The target was bacterial RNA polymerase subunit sigma-70, possibly a single domain of it: MEDNRIVDLYWTRNESAITETASKYGKYCYAIAYNILYNQEDADESVNDTYLSAWNAMPPHRPSILSSFLGKITRRISLKKWRDSHRDKRGGGEVSLALDELSECVPSNVMVEEEIIAAELSKELNLFIANLPTTERKVFLCRYWYLDSIEQISADFCFSNSKVKSMLHRTRAKLLSHLKKEGVV

The starting binder was this nanobody (both chains are numbered sequentially): EVQLVESGGGLVQPGGSLRLSCAASGFPFDLYEMSWVRQAPGKGLEWIGRIDIRGKTQYNPSLESLVTISRDNSKNTLYLQMNSLRAEDTATYYCAREPFDILGLFPFGGFDVWGQGTTVTVSS

The two are predicted to dock like this:
């Protein structure tokens, strides 16, 4: 089914919208969720929550690119689920370690409640990333956007694990300093 | 200024192949994820696929067997290879840049920079 027809199903409150979304984009959304959560049941839940979020957002939202819309919803829901699990200190694995490292720089209370403060934090983080030297930026994005392991980053950049860890530590220190200077933390 | 310029469109016969190019300028191209999007006459936008900063690709499931996305960071150029073209592949093809949202705080964002598009016509 064409994406515009799927969006029309949401707008006409036809519940087959969810079936058509799952048929076309279910594996895409699952891959996004699993790369964050590394748990099949949690990823399945995130994908189902994505469909509910899309249902509640359309109307009034009408995405011009349905896959981009769904992918971003899935990432947001999966990161929120990860943050809730991390607060309970139950999760493990490489993704938990990467996001735990980043939480050292980002206030947990901002991430929970305030859309306006979250918007300001997101803008400052993107500015910080945009101003990083090329290699530092690539390593930072691989770790915190793509959630790659230290070993994978080391292999990709031909760096030692120690060098990658040192680069990430220094970049996080710069980020914390930047956020304090801008009054976000 | 940040700019994306597509080229390589034109008339092609059914069953033919075509490679589109997107020249990027005004930003550090190698540090951004890039996508191809198309719009057939009278239709909505259809996402074709994405290539990330690592060079990994993800495709629209309905187009996965027909397309290949690649990038040449030394030339600041994004490519779309299309094979076994059909009349329904007639469209304007756009390249687009997606901003990062590391914290996942703004999941409804789309592409922040678009090219002007290049037209592909598949016809006898």
């Amino acid at each position: 089914m064409e994406d515009n027809r799927i969006v029309d199903l949401y707008w006409t409150r036809n519940e087959s919208a969810i079936t058509e979304t799952a048929s076309k984009y279910g594996k895409y959304c699952y891959a996004i969720a699993y790369n964050i959560l590394y748990n099949q049941e949690d990823a399945d839940e995130s994908v189902n929550d994505t469909y509910l979020s899309a249902w509640n957002a359309m109307p009034p939202h009408r995405p011009s690119i349905l896959s981009s819309f769904l992918g971003k919803i899935t990432r947001r829901i999966s990161l929120k689920k990860w943050r809730d699990s991390h607060r309970d200190k139950r999760g493990g694995g490489e993704v938990s370690l990467a996001l735990d490292e980043l939480s050292e720089c980002v206030p947990s209370n901002v991430m929970v409640e305030e859309e306006i403060i979250a918007a300001e934090l997101s803008k400052e983080l993107n500015l910080f990333i945009a101003n990083l030297p090329t290699t530092e930026r690539k390593v930072f994005l691989c770790r915190y956007w793509y959630l790659d392991s230290i070993e994978q980053i080391s292999a990709d950049f031909c760096f030692s694990n120690s060098k990658v860890k040192s680069m990430l530590h220094r970049t996080r220190a710069k980020l914390l300093s930047h956020l304090k200077k801008e009054g976000v933390v | 200024e940040v700019q994306l310029v597509e080229s390589g469109g034109g008339l092609v016969q059914p069953g033919g192949s075509l490679r589109l190019s997107c020249a990027a300028s005004g930003f550090p191209f190698d540090l951004y994820e890039m996508s191809w999007v198309r719009q057939a006459p009278g239709k909505g936008l259809e996402w074709i696929g994405r290539i990330d900063i690592r060079g990994k690709t993800q495709y629209n499931p309905s187009l996965e067997s027909l397309v290949t996305i690649s990038r040449d960071n030394s030339k600041n150029t994004l490519y779309l290879q299309m094979n076994s073209l059909r009349a329904e592949d007639t469209a304007t093809y756009y390249c687009a840049r997606e901003p990062f949202d590391i914290l996942g705080l703004f999941p409804f964002g789309g592409f922040d920079v678009w090219g002007q598009g290049t037209t592909v016509t598949v016809s006898s």

All structures and binding effects described here came from computation, and none was measured.

The first trial made L31Q, I102Y and G104D in the nanobody, and predicted binding was reduced. In CDR1, Q31 added hydrogen bonds to target T134 and R137. In CDR3, however, Y102 gave up the isoleucine's contacts with target I129 and Y144, and its backbone hydrogen bond moved from target R75 to N126. D104 lay against target K72. No single substitution could be blamed, and the starting design remained the template, the best design so far on which each trial was built.

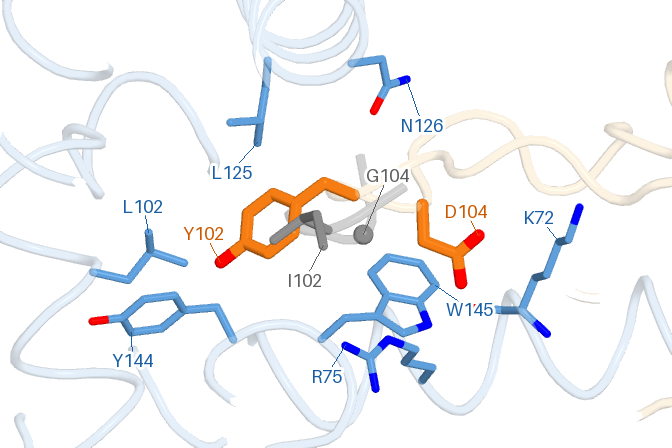
I102Y and G104D are shown with old side chains in gray, new ones in orange and target residues, including K72, R75, N126 and W145, in blue. Here and below, any dashes link polar atoms that lie close in one sampled model; some don't hold up in repeat predictions, and the text doesn't count them.

Trial 2 combined R54T in CDR2 with D101Y and G109W in CDR3, and was predicted to bind far worse. The variant could not be placed reliably on the target, so its contacts were unknown. R54 had formed a salt bridge with target D148, which threonine cannot make. The other two positions had only grazed the target, and large aromatic rings may have found no room there.

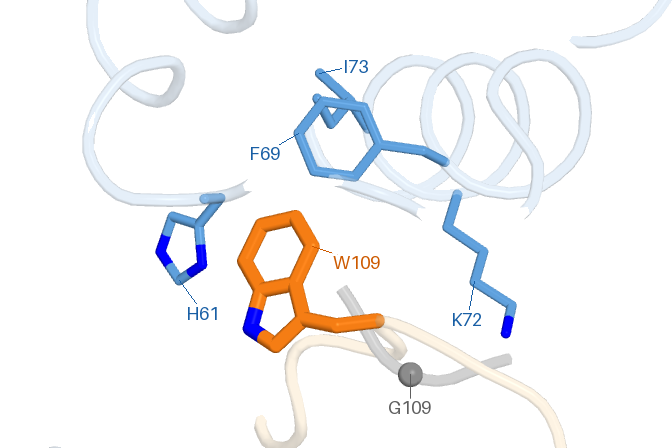
G109W is shown with target H61, F69, K72 and I73.

In trial 3, E33K, E98Q and D101I came out far behind in the prediction, again without a trustworthy binding pose. In the template, E33 had hydrogen-bonded to target W145 and Y146, and E98 had paired with target K72. Removing three acids while adding a lysine plausibly suited this partly basic surface poorly.

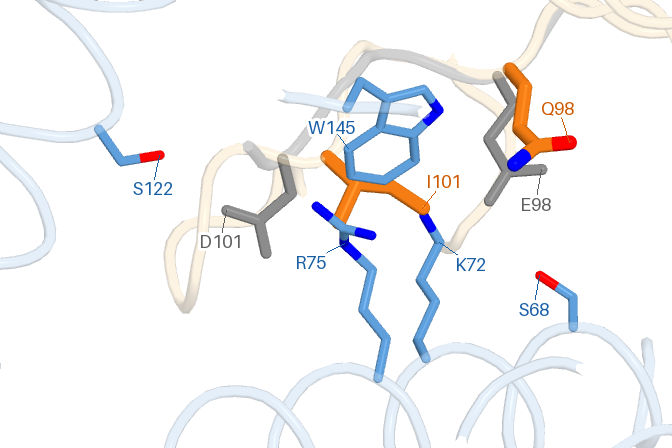
D101I and E98Q are shown near target K72, R75 and W145, with the variant laid onto the template's pose.

Trial 4 introduced E33D, D52E and F106G, which together were expected to enhance affinity. The shorter D33 kept the hydrogen bonds to target W145 and Y146, and E52 in CDR2 still rested on Y146. In CDR3, position 106 traded the ring's contacts with target A119 and S122 for a backbone hydrogen bond to target R76, while binder F100 gained contact with target I129 and R137. Glycine may have let the loop settle differently, although its share was not isolated. All three substitutions entered the template.

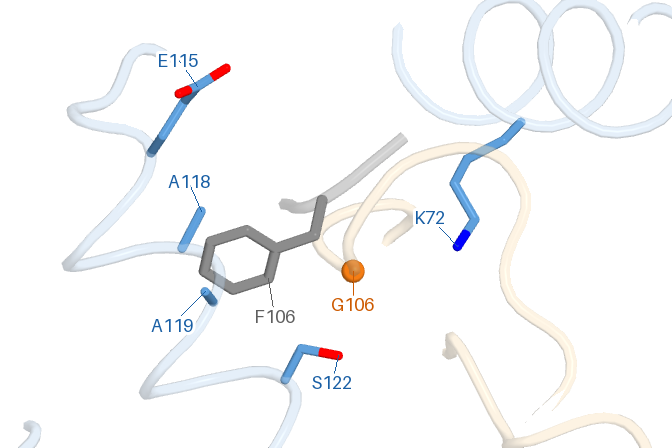
F106G is shown with target K72, A118, A119 and S122.

Trial 5 tested G104D alone, and it was predicted to be damaging. The glycine's backbone had hydrogen-bonded to target R76. Aspartate formed salt bridges with target K72 and R76 and a backbone bond to R75, but neighboring binder L105 lost its hold on target A118 and L121, and binder G106 lost its bond to R76. The new charge pairs apparently did not repay the disturbance to the loop.

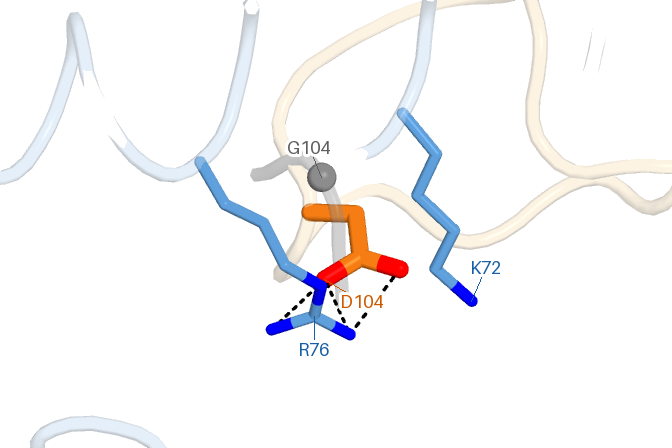
G104D is shown with target K72 and R76.

With D101Q in trial 6, predicted binding was reduced. In this template D101 formed a salt bridge with target K72. Glutamine still touched target K72 and W145 but, being neutral, could not keep the charge pairing. That was a likely cause, along with shifts nearby that took binder L103 off target V106 and binder L105 off target A118.

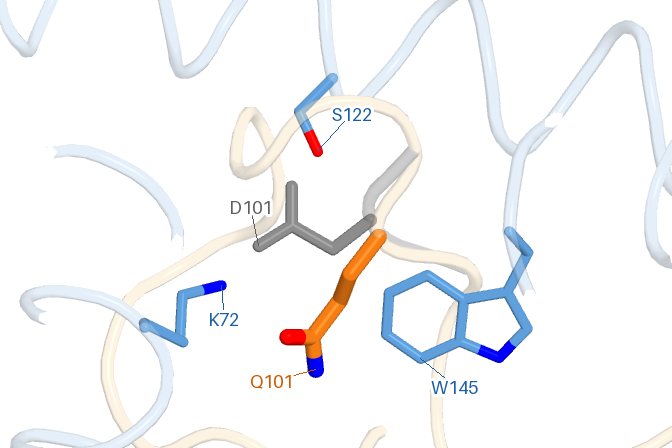
D101Q is shown with target K72, S122 and W145.

Trial 7, L31F in CDR1, left predicted binding essentially unchanged. Phenylalanine lay against target T134, R137 and K138 just as leucine had, though the backbone hydrogen bond to R137 disappeared. The larger ring seemed to find nothing extra on this polar patch, and the template kept leucine.

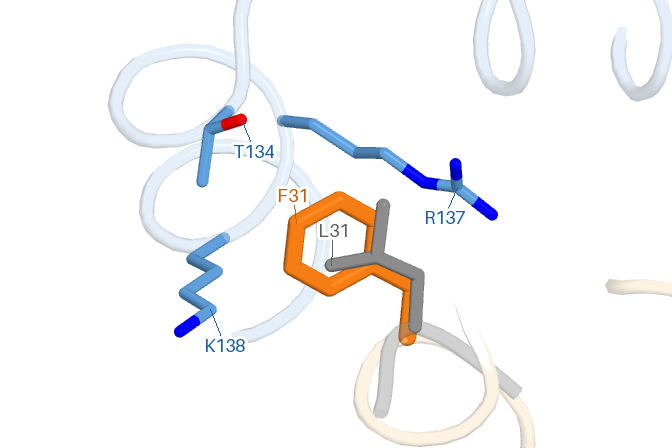
L31F is shown with target T134, R137 and K138.

Trial 8 made G109S in CDR3 and came out ahead in the prediction. Glycine had brushed target S68, F69 and K72, and serine made only glancing contact with K72, so the contacts did not explain the gain. A small side chain might have restrained the loop without crowding it. S109 was carried forward.

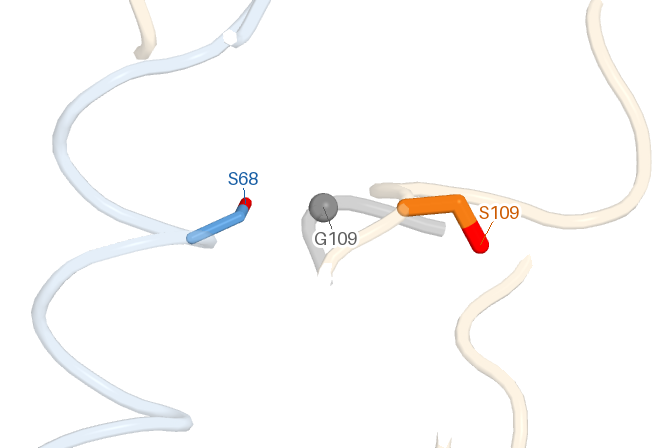
G109S is shown with target S68.

P99E, in trial 9, was predicted to be advantageous. The proline, near the start of CDR3, had scarcely reached target N126, and glutamate had no persistent target contact at all. A freer backbone or longer-range attraction to the target's basic residues could have helped, but no direct interaction accounted for the result. E99 joined the template.

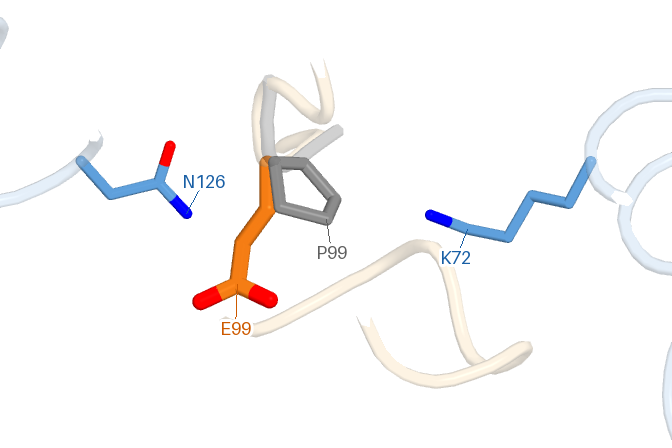
P99E is shown with target K72 and N126.

Trial 10 tried D33V, which was expected to reduce affinity sharply. Valine stayed in contact with target Y146 but lost the hydrogen bonds to W145 and Y146. Next to it in CDR1, L31 and Y32 also lost interactions with target R137. Since both glutamate and aspartate had made those hydrogen bonds, a carboxylate at 33 probably helped anchor the whole loop.

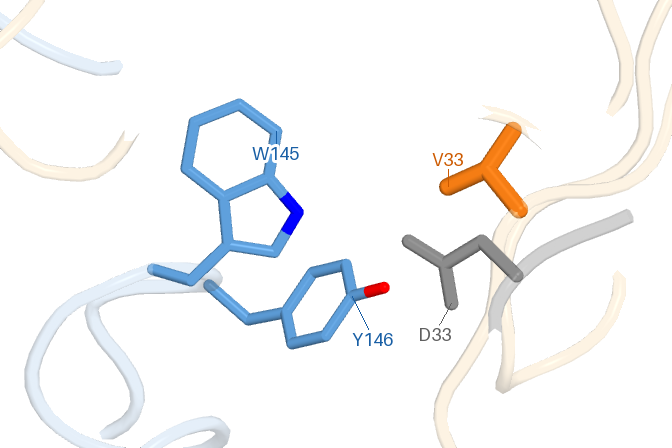
D33V is shown with target W145 and Y146.

In trial 11, G104E was predicted to bind much worse. Glutamate touched target K72 and formed a salt bridge with R76, replacing the glycine's backbone bond to that arginine, while CDR1 lost contacts with target R137. Both acids had now fared poorly at 104 despite finding a positive partner, suggesting that glycine's small size or backbone freedom mattered more than charge.

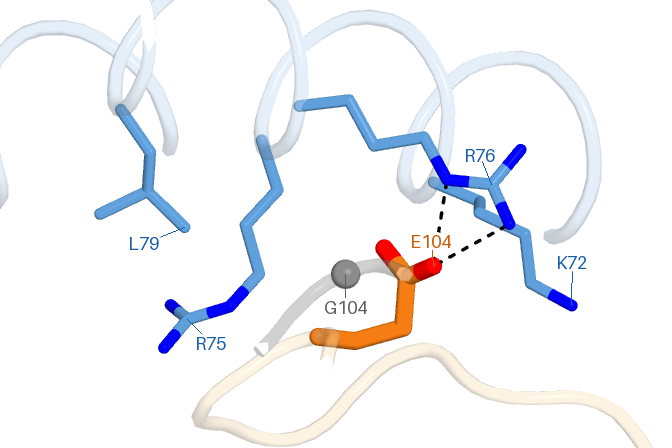
G104E is shown with target K72, R75, R76 and L79.

Trial 12 combined D33V, F100A and I102L, and predicted binding was greatly reduced. V33 again lacked the acid's hydrogen bonds, although its backbone bonded to target Y146. A100 kept contact with target W145 but lost I129, L141 and the backbone bond to N126. Binder L102 preserved the isoleucine's contacts and added target I129. Because D33V alone had been very costly, the effect of the other two substitutions remained unclear.

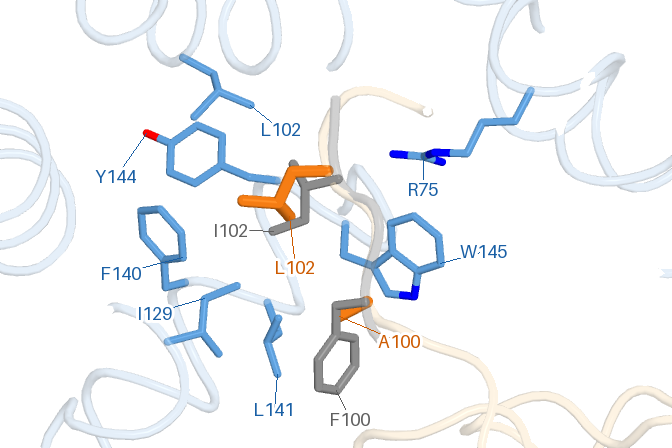
I102L and F100A are shown with target I129, F140, L141, Y144 and W145.

Trial 13 brought together P28S, F29V and F108G, and predicted binding was improved. Positions 28 and 29 in CDR1 had no lasting target contact before or after. F108 had sat against target H61, F69, K72 and I73, whereas glycine only skimmed K72. Elsewhere, binder G44 and R50 gained hydrogen bonds to target E2 and Y28 respectively, and binder E46 paired with target K24, though binder K43 lost its salt bridge to E2. Removing the ring may have let the nanobody seat differently, but the CDR1 changes could also have contributed. The template took all three.

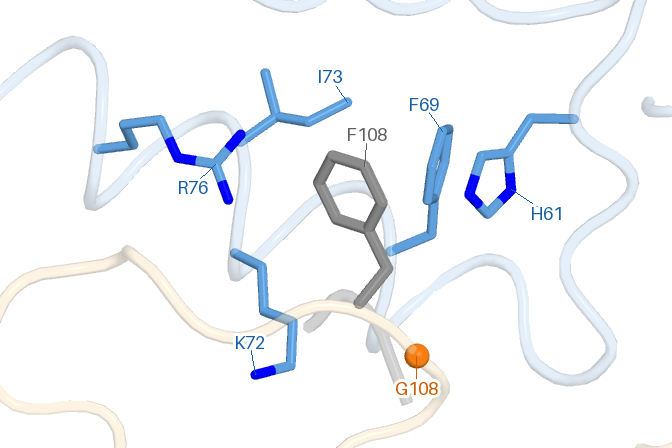
F108G is shown with target H61, F69, K72 and I73.

Y32W, F100I and I102T, in trial 14, were predicted to be severely damaging. W32 touched target R137 as the tyrosine had. I100 kept target I129 and L141 but lost W145 and the backbone bond to N126. The smaller, more polar T102 held on to target R75 and Y144 but lost F140 and W145. Poorer coverage of this aromatic cluster was a plausible cause, though the substitutions were not tested separately.

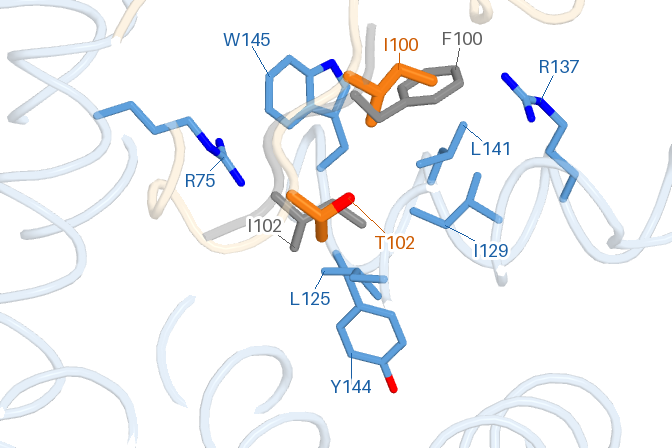
I102T and F100I are shown with target R75, I129, L141, Y144 and W145.

Trial 15 made F100E, which was predicted to be tolerated, with no clear gain or loss. Glutamate kept the backbone bond to target N126 and the contact with L141, lost I129 and W145, and formed a salt bridge with target R137. The position lay between hydrophobic and basic residues, so the charge pair may have offset the lost ring contacts. F100 stayed in the template.

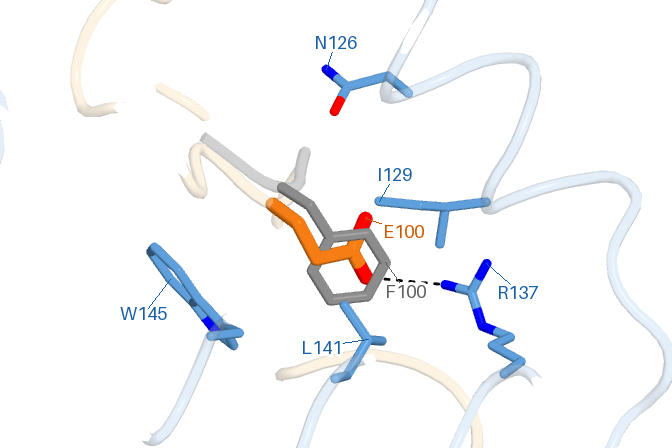
F100E is shown with target N126, I129, R137, L141 and W145.

In trial 16, D33I came out behind in the prediction. Isoleucine leaned on target W145 but could not reproduce the aspartate's hydrogen bonds to W145 and Y146. Binder E52 picked up a hydrogen bond to Y146, apparently without making up the difference. As with valine, hydrophobic contact seemed a poor replacement for bonding to the polar groups of these rings.

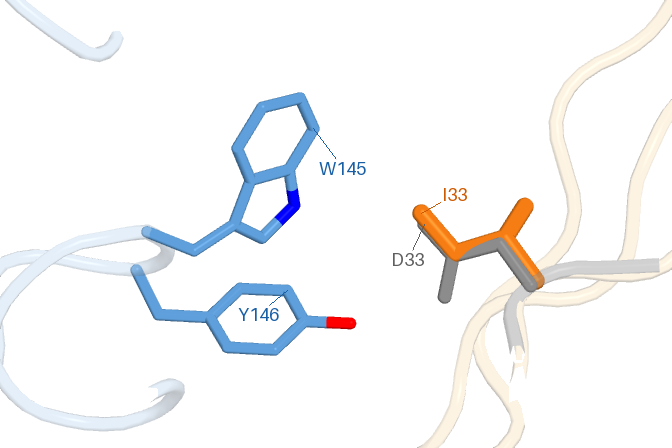
D33I is shown with target W145 and Y146.

Trial 17, D30I, was expected to reduce affinity. The CDR1 aspartate had formed a salt bridge with target K138, which isoleucine hardly reached. In CDR2, R50 also lost its hydrogen bond to target Y28, and I53 its contact with target Y146. The missing charge pair was the simplest explanation, and D30 was retained.

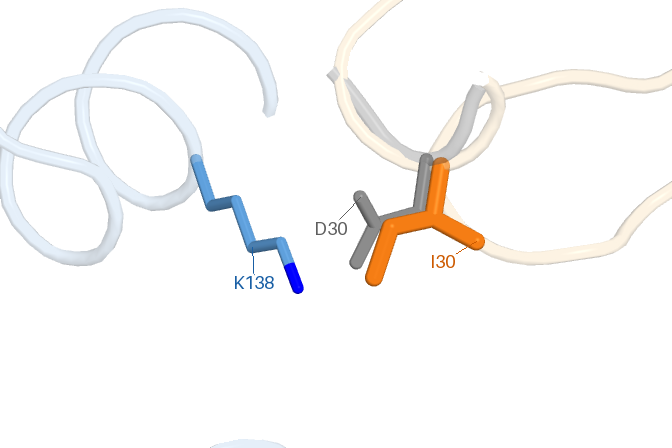
D30I is shown with target K138.

The best design overall was the template left by trial 13, carrying P28S, F29V, E33D, D52E, P99E, F106G, F108G and G109S. It was predicted to bind far better than the starting nanobody, and its interface was modelled with confidence.

Its sequence was: EVQLVESGGGLVQPGGSLRLSCAASGFSVDLYDMSWVRQAPGKGLEWIGRIEIRGKTQYNPSLESLVTISRDNSKNTLYLQMNSLRAEDTATYYCAREEFDILGLGPGSGFDVWGQGTTVTVSS

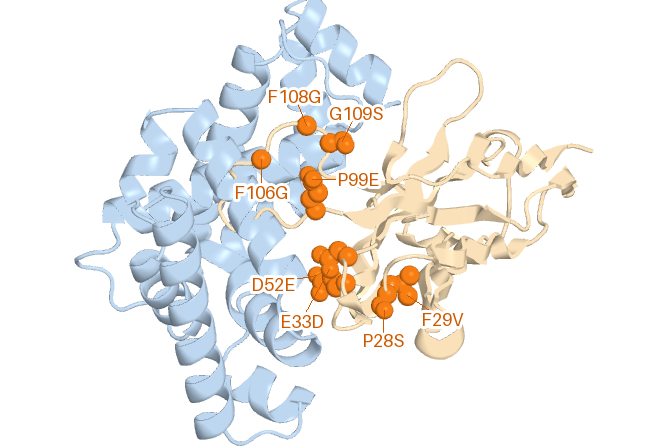
The final complex is shown with the target in pale blue, the binder in pale orange and side chains that differ from the start as orange spheres.

Against this target, the predictions favored acids at particular binder positions: D30 facing target K138, D33 hydrogen-bonding to target W145 and Y146, and D101 near target K72 and R75. In the final model, CDR2 gathered around target Y146, with R54 paired to target D148. Framework residues V37, L45 and W114 covered target I65, although no trial varied them.

In CDR3, the favored design combined hydrophobic side chains with small residues that allowed the backbone to approach the target. Binder I102 met target F140, Y144 and W145, and binder L103 and L105 covered target M111 and L121. The backbones of binder G104, G106 and S109 hydrogen-bonded to target R76, K72 and S68 respectively. Phenylalanine was dispensable at 106 and 108, at least alongside the accompanying substitutions. Position 31 accepted leucine or phenylalanine, and position 100 accepted phenylalanine or a glutamate that reached target R137.

The predictions argued against branched hydrophobic residues at 30 or 33, neutralizing D101, and acids at 104, even where they made new salt bridges. Tyrosine or threonine at 102 and tryptophan at 109 were also suspect, but appeared only in combination with other substitutions.